The surface this nanobody covers on the DUF5050 domain-containing protein is built from strands bearing tyrosines, leucines and a tryptophan, bordered by loops rich in lysine, arginine and glycine.

Target sequence: MAEVVANTGVSKDSGYLYYLGKDGNVWRTKMARGGKKTGGGPEMVASAGVTREDGFLYYIDKGGNVARSPMARGRK

Starting nanobody (VHH): EVQLVESGGGLVQPGRSLTLSCAASGFTVIDNVMTWYRQAPGKQRELVAFIQGGYTDYADSVKGRFTISRDNAKNSIYLQMNSLRPEDTALYYCAAEILDDSSPVELKLYWGQGTQVTVSS

Structure prediction before any mutation:
């Protein structure tokens, strides 16, 4: 179901959210605390060169790699 | 517009279980980072658990007792809370961090109204 599309291998630090930006790279941002974000905004942590395809959801898996899985509404 | 509506809070005895729900609209929960936060009286709002794609993580104080999950068909996330303690008493908030059109890389943070959980004898 899910598949790795880039082996970026990012080490995830606690307190951060990791995601694929629209630029095709792996970014992180600090989780909110006290209802507010603290820090200087998102930081790029890896180049991935991933182009999003319709019908797939993209995320950063436990191994720090870019993964995707089919959308429930995207393809039948 | 983004909307998050929490439900399932209540008064329960220590050691019992409770399931919170968060129904989302205006975006898809599977596409985005979804988080449960809580705020106890006199304390700052703190992270409880989050889910992003196939990844989940928890605050140390709830590991082994709480489970976050997602139901894509209902566009909802859940927090299963087992072995509840008086220290879990708080207003629980659902939150979403969404890539929107305002930035190619910045996540925008949205909050629900909260649902009260009270754990007391």
């Amino acid at each position: 179901m899910a598949e790795v599309v880039a082996n970026t291998g990012v080490s995830k630090d606690s307190g951060y959210l990791y995601y694929l930006g629209k630029d095709g790279n792996v970014w992180r941002t600090k989780m909110a605390r006290g209802g507010k974000k603290t820090g200087g905004g998102p930081e790029m942590v890896a180049s991935a060169g991933v182009t999003r395809e319709d019908g797939f959801l993209y995320y950063i898996d436990k191994g720090g790699n870019v993964a995707r899985s089919p959308m429930a509404r995207g393809r039948k | 517009e983004v909307q998050l509506v929490e439900s399932g809070g209540g008064l329960v005895q220590p050691g019992r279980s409770l399931t919170l729900s968060c129904a989302a609209s205006g975006f898809t929960v599977i596409d985005n980072v979804m988080t449960w936060y809580r705020q106890a009286p006199g304390k700052q709002r703190e992270l409880v658990a989050f889910i992003q794609g196939g990844y989940t993580d928890y605050a140390d104080s709830v590991k082994g007792r709480f489970t976050i999950s997602r139901d894509n068909a209902k566009n909802s996330i859940y927090l299963q809370m087992n072995s509840l303690r008086p220290e879990d008493t708080a207003l629980y908030y659902c939150a979403a961090e969404i890539l929107d059109d305002s930035s190619p890389v910045e996540l925008k943070l949205y909050w629900g109204q909260g649902t009260q959980v009270t754990v007391s004898s």

Every structure here is modelled, and every verdict on binding is a prediction drawn from the modelled interface, not a measurement. Numbering runs sequentially along each chain, without an antibody scheme. Residues belong to the nanobody unless called the target's.

Each step mutates the parent, the best design so far. The first parent is the starting nanobody, which has no reliable placement on the target and so no contacts to compare against.

Problem 1. What happens when F50L/G54A removes a ring and adds a methyl group in CDR2?

Solution. The rank is about the same, and the parent stays. The variant does find a placement, but L50 only grazes target L17 and M31, and A54 hardly reaches target Y59.

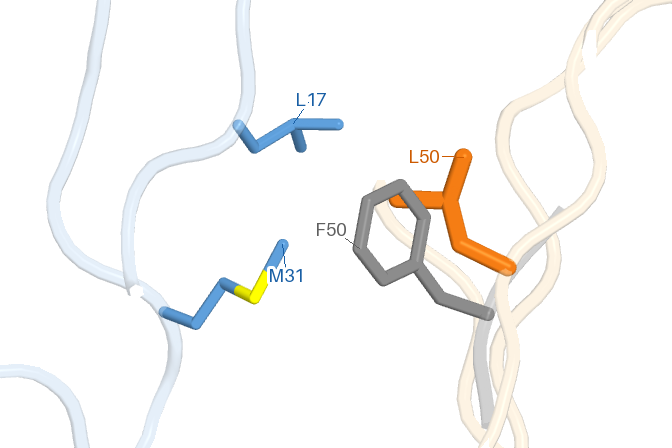
F50L beside target L17 and M31, with the old side chain gray, the new one orange and target residues blue. Here and below, any dashes link polar atoms that lie close in one sampled model; the text goes by what most predictions agree on, which may be fewer bonds.

Problem 2. How does Q52F/D101E fare, with an aromatic ring in CDR2 and a longer acid in CDR3?

Solution. It ranks lower and is dropped. Its position on the target is uncertain, so no contact explains the loss.

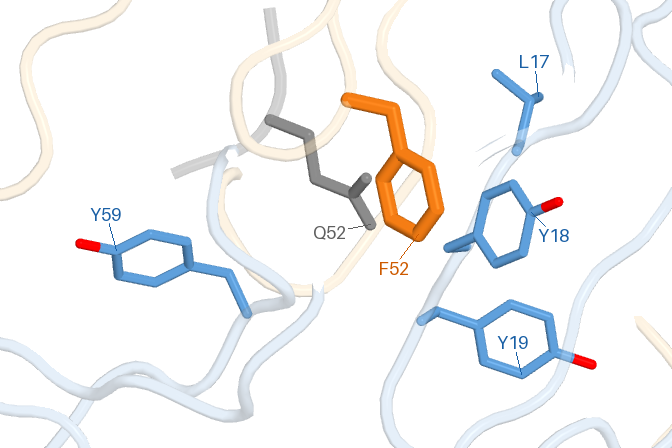
Q52F with target L17, Y18, Y19 and Y59.

Problem 3. E97D/S103P shortens an acid and stiffens the backbone in CDR3. Does that matter?

Solution. The rank hardly moves, and the parent is kept. Neither new residue has a dependable partner.

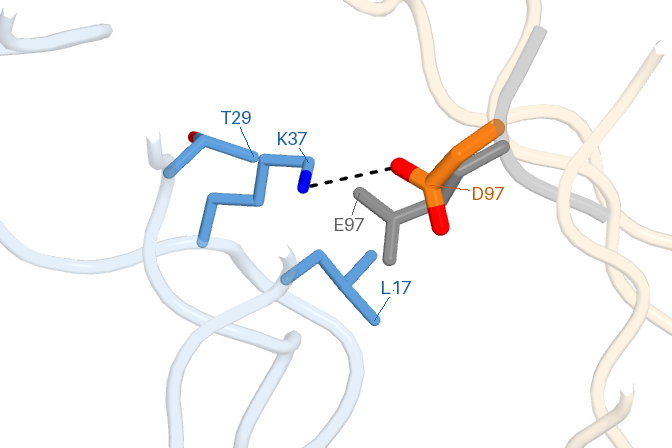
E97D with target L17, T29 and K37.

Problem 4. What if Q52L/E97Y makes both CDR2 and CDR3 more hydrophobic?

Solution. The variant roughly ties with the parent and is not adopted. L52 rests against target Y59, while Y97 meets target L17 and M31 and hydrogen-bonds to the backbone of target A32. Plausible contacts alone do not guarantee a higher rank.

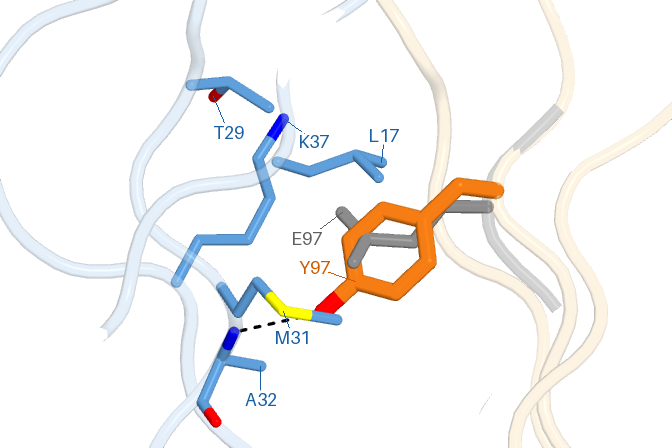
E97Y among target L17, T29, M31, A32 and K37.

Problem 5. D31P/D100T removes an acid from both CDR1 and CDR3. What follows?

Solution. A weaker binder is expected, so the parent stands. Without a settled placement, lost charge cannot be separated from proline's rigidity as a cause.

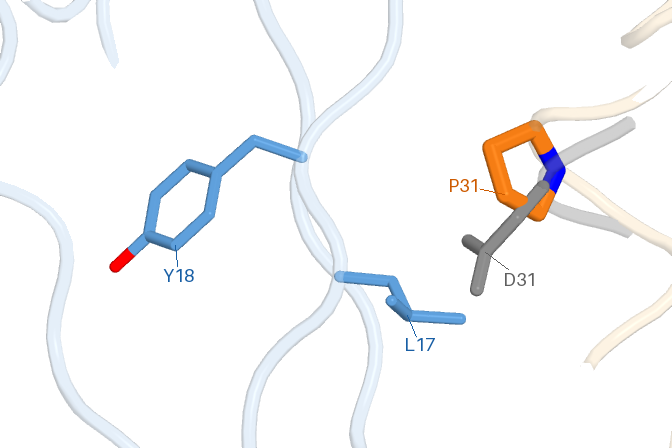
D31P near target L17 and Y18, with the old binder laid onto the new pose.

Problem 6. Suppose Q52W/Y55M gives CDR2 a large ring at one site and a flexible chain at another. Where does it rank?

Solution. It ranks lower and is set aside. Neither side chain can be located reliably on the target.

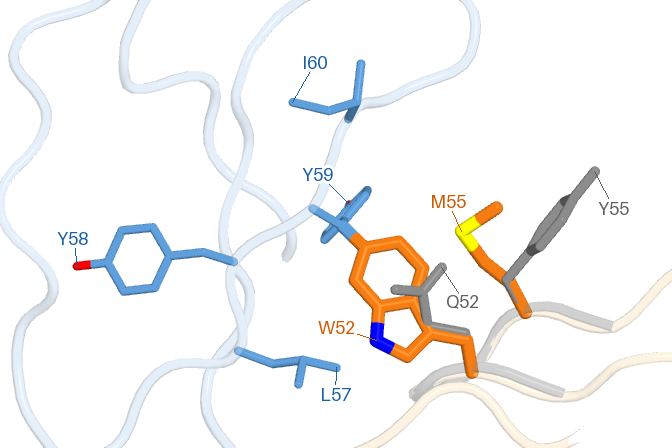
Q52W/Y55M near target L57, Y58, Y59 and I60, with the old binder overlaid on the new pose.

Problem 7. What comes of L107N/L109D, which turns two CDR3 leucines polar?

Solution. This variant is expected to be a weaker binder and is discarded. Losing hydrophobic surface may matter, but there are no trustworthy contacts to confirm it.

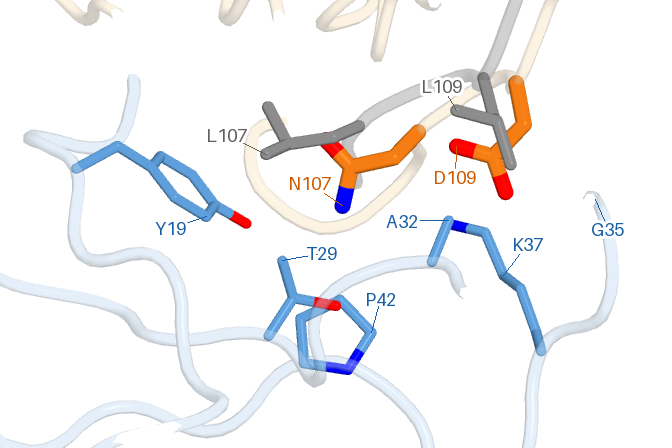
L107N/L109D with target Y19, T29, A32, K37 and P42.

Problem 8. Q52V/L99W puts a small branched residue in CDR2 and the largest aromatic in CDR3. Which way does the rank go?

Solution. It goes lower, leaving the parent in place. The docking is too uncertain to blame either mutation.

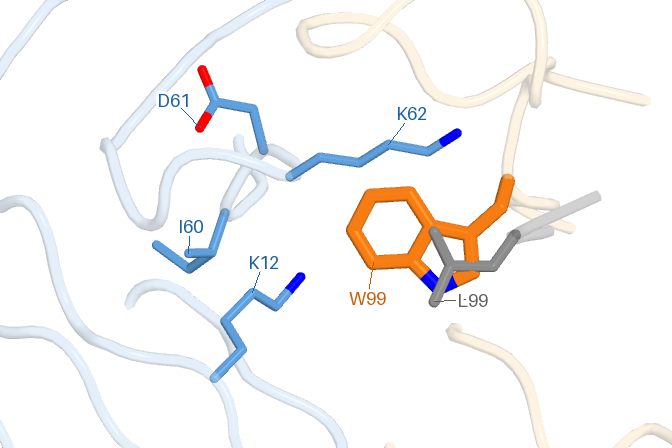
L99W near target K12, I60, D61 and K62, with the old binder superimposed on the new pose.

Problem 9. How does CDR3 take E97H/P104D, which removes one acid and puts another in place of a proline?

Solution. The pair ranks lower and is left behind. The loop may become more flexible, though no firm pose supports that reading.

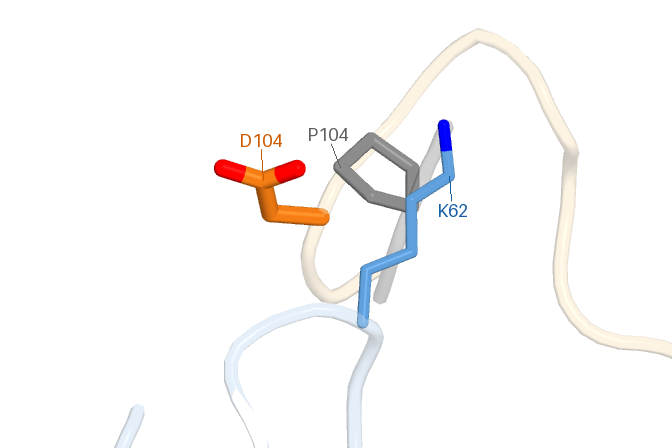
P104D near target K62, with the old binder laid onto the new pose.

Problem 10. What about F50P/L107K, a proline in CDR2 and a positive charge in CDR3?

Solution. Weaker binding is predicted, and the parent remains. Proline can distort a strand and lysine may suit a basic surface poorly, but with the complex unresolved these are only guesses.

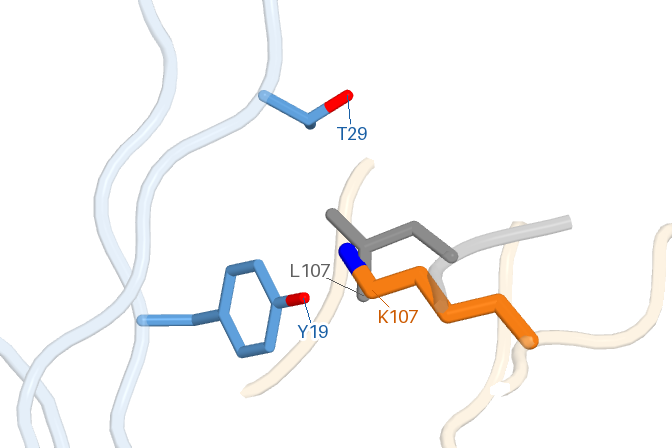
L107K with target Y19 and T29.

Problem 11. D100Y/D101Q neutralizes two neighboring CDR3 acids. What is the effect?

Solution. The design ranks lower and is not kept. It has no dependable contacts, but removing negative charge here evidently brings no automatic gain.

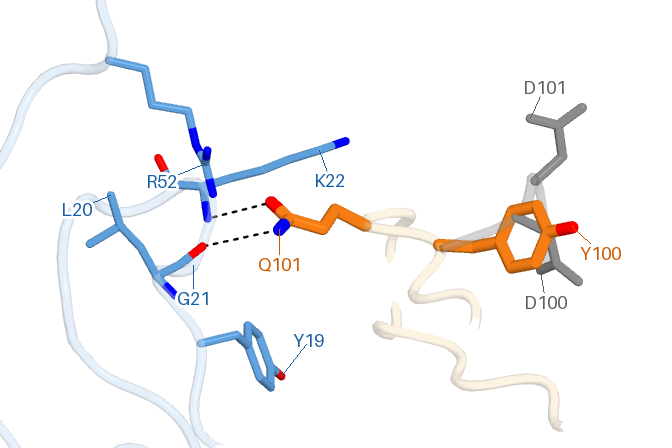
D100Y/D101Q near target Y19, K22 and R52, with the old binder overlaid on the new pose.

Problem 12. What if Y55V/V105F takes a ring from CDR2 and adds one to CDR3?

Solution. The result is about level, so the parent holds. V55 lies against target Y59 and D61. F105 touches target W27 and P42, and its backbone hydrogen-bonds to target Y19, all without a clear net benefit.

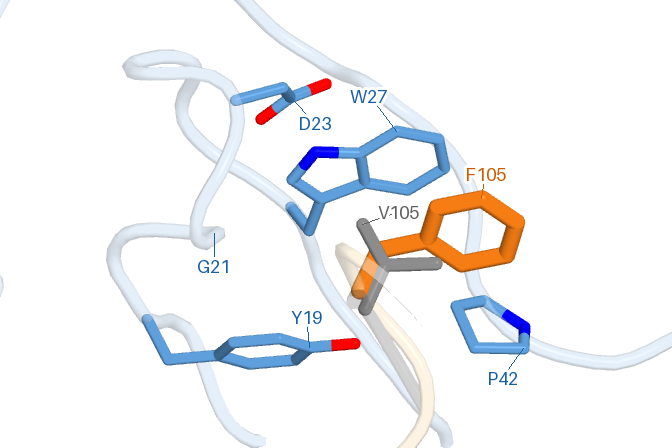
V105F with target Y19, D23, W27 and P42.

Problem 13. How do two new CDR3 tyrosines, V105Y/L109Y, compare with the parent?

Solution. They are expected to make a weaker binder and are dropped. No reliable arrangement emerges to show why.

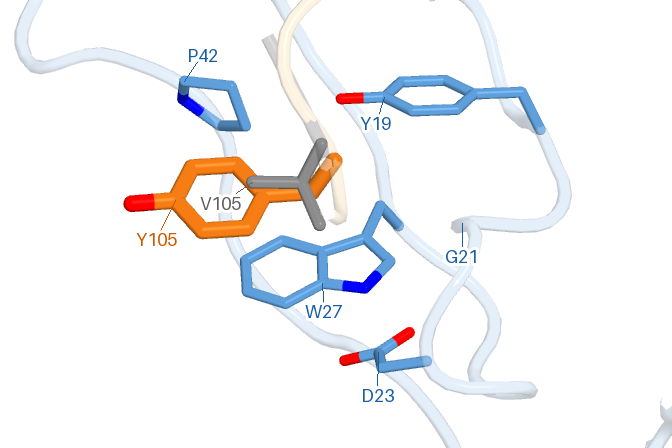
V105Y with target Y19, D23, W27 and P42.

Problem 14. L99N/D100R makes one CDR3 site polar and reverses the charge of the next. What results?

Solution. The variant ranks lower, and the parent continues. Its placement is doubtful, leaving the cause open.

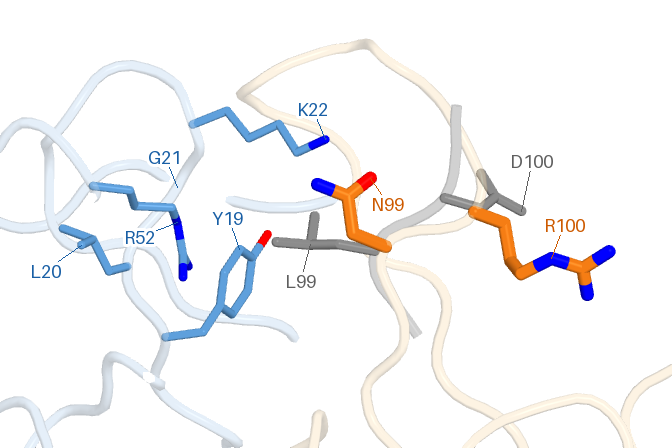
L99N/D100R with target Y19, G21, K22 and R52.

Problem 15. What does D31E/L99F do, lengthening a CDR1 acid and making a CDR3 leucine aromatic?

Solution. It is expected to be a far stronger binder and becomes the parent. Where the old parent has no clear placement, E31 now rests on target M71, and F99 lies against target Y19, G21 and K22.

A flat phenyl ring plausibly suits this patch: tyrosine offers an aromatic partner, glycine leaves the backbone accessible, and lysine has a long hydrocarbon stem. Tryptophan at 99 belongs to a lower-ranked pair in step 8, so aromatic character alone may not suffice. No variant isolates D31E or L99F, and the credit stays with the pair.

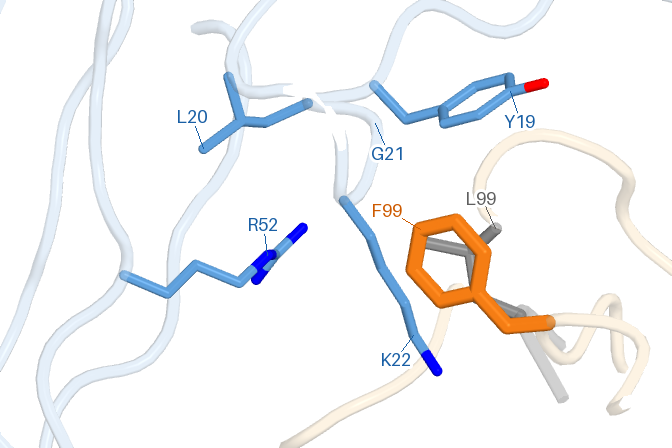
L99F with target Y19, L20, G21, K22 and R52.

Problem 16. On this parent, V33M/E97Y lengthens a hydrophobic CDR1 side chain and swaps a CDR3 acid for tyrosine. How does it rank?

Solution. It ranks higher, and both mutations join the parent. M33 touches target L17, as V33 does. E97 contacts target L17 and forms a salt bridge with target K37, whereas Y97 keeps the leucine contact, gives up the bridge and reaches target T29.

Elsewhere, Q44 gains contact with target R33. R45 leaves target G35, F50 leaves target M31, and Q52 loses its hydrogen bond to the backbone of target Y18.

Fuller hydrophobic cover around target L17 may outweigh these losses. Yet E97Y brings no gain alongside Q52L in step 4, so any benefit from it may depend on the surrounding sequence.

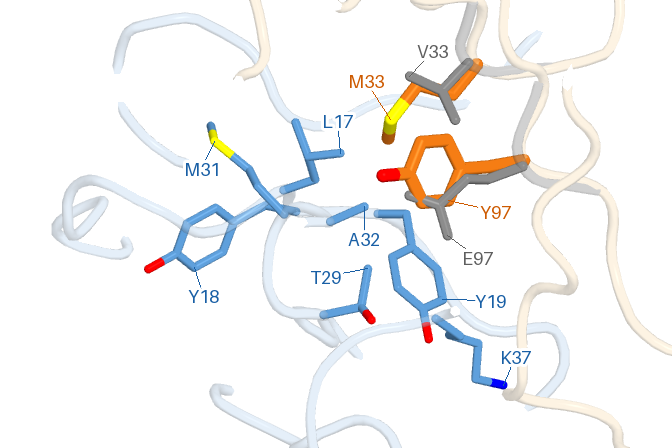
V33M/E97Y with target L17, Y19, T29, M31 and K37.

Problem 17. What changes when F50T/V105L shrinks a CDR2 residue and slightly enlarges one in CDR3?

Solution. Predicted binding is much the same, and the parent is retained. T50 meets target L17 as F50 does. L105, like V105, touches target D23 and W27 and hydrogen-bonds through its backbone to target Y19. Y55 gains a hydrogen bond to target K12, while P104 loses its backbone bond to target K22. The preserved local contacts suggest some tolerance at both mutated sites.

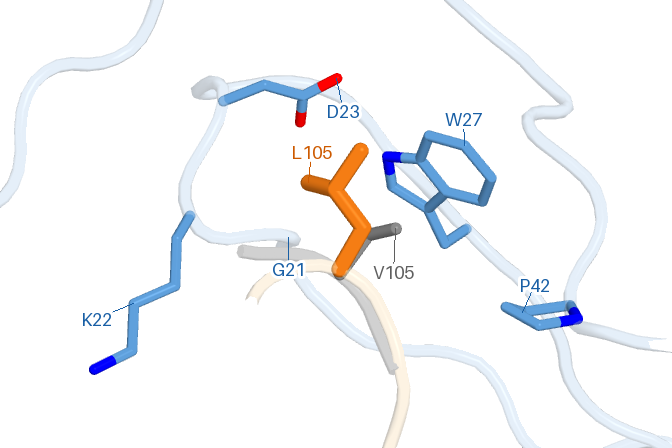
V105L with target K22, D23, W27 and P42.

Problem 18. G54Y/Y55W sets two large aromatics side by side in CDR2. What is the verdict?

Solution. It ranks far lower and is rejected. G54 only brushes target Y59 and S69, while Y54 presses against that serine. W55 retains the contacts of Y55 with target Y59 and K62 but loses target D61.

Further away, F50 shifts from target L17 to target M31, Q44 releases target R33, R45 regains target G35, and Q52 recovers its bond to the backbone of target Y18. The added bulk may shift the nanobody, or the turn may need glycine's backbone freedom.

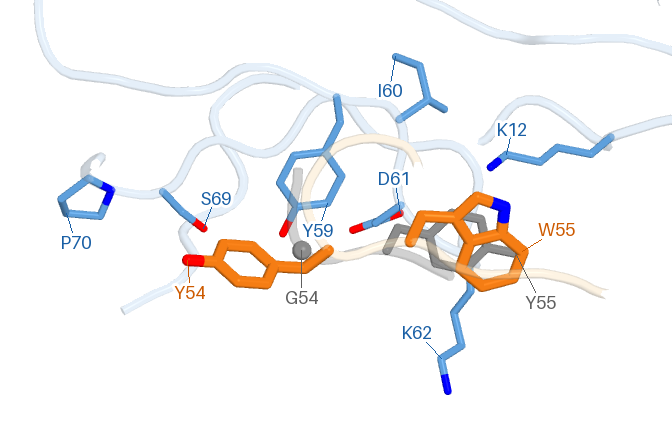
G54Y/Y55W with target Y59, D61, K62 and S69.

Problem 19. Where does G54F/V105F land, with a phenylalanine added to both CDR2 and CDR3?

Solution. A far weaker binder is expected, and the parent stays. F54 leans on target S69. F105 keeps the backbone bond to target Y19 and the contact with target W27, but trades target D23 for target P42. P104 gains a backbone-to-backbone hydrogen bond with target D23.

These contacts do not explain so large a fall. Suspicion rests on position 54, since both pairs placing a ring there drop steeply, while V105F belongs to a neutral pair on the earlier parent.

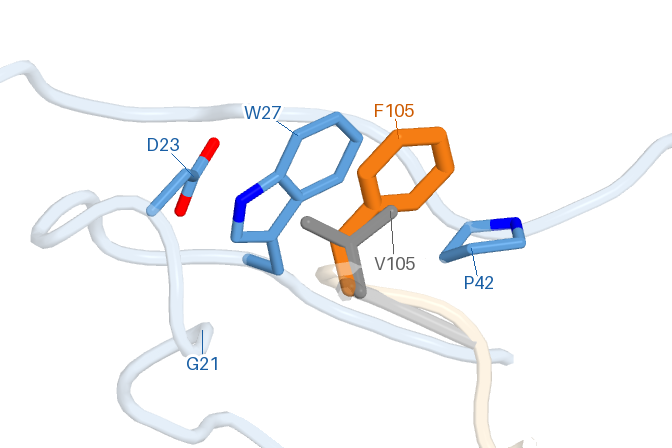
V105F with target G21, D23, W27 and P42.

The best design overall is the parent from step 16, which carries D31E/V33M/E97Y/L99F. It ranks far higher than the start, and its interface is predicted with moderate confidence.

Final sequence: EVQLVESGGGLVQPGRSLTLSCAASGFTVIENMMTWYRQAPGKQRELVAFIQGGYTDYADSVKGRFTISRDNAKNSIYLQMNSLRPEDTALYYCAAYIFDDSSPVELKLYWGQGTQVTVSS

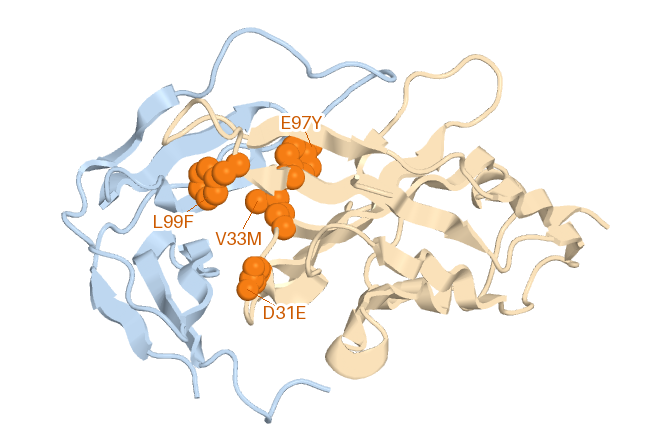
The whole final complex, with the target pale blue, the binder pale orange and side chains that differ from the start as orange spheres.

What, then, does this target want? The predictions favor hydrophobic and aromatic cover over its strands. M33, L47, F50 and Y97 gather around target L17, while F99 and L107 meet target Y19. An aliphatic residue at 105 lies against target W27, and the backbones of P104 and V105 hydrogen-bond to target K22 and Y19, respectively.

Around that center, I30 and the longer acid E31 cover target M71, and Q52 and Y55 rest on target Y59. The framework contributes too, with Y37, Q44, R45 and W111 holding the target loop from A32 to G34, partly through hydrogen bonds to its backbone.

The predictions also favor keeping position 54 small, and disfavor a ring there most of all. Polar replacements at 99, 107 and 109, and removal of the acid at 100, appear only in lower-ranked variants of the starting design. Because every step changes two residues, each of these single-position preferences remains an inference.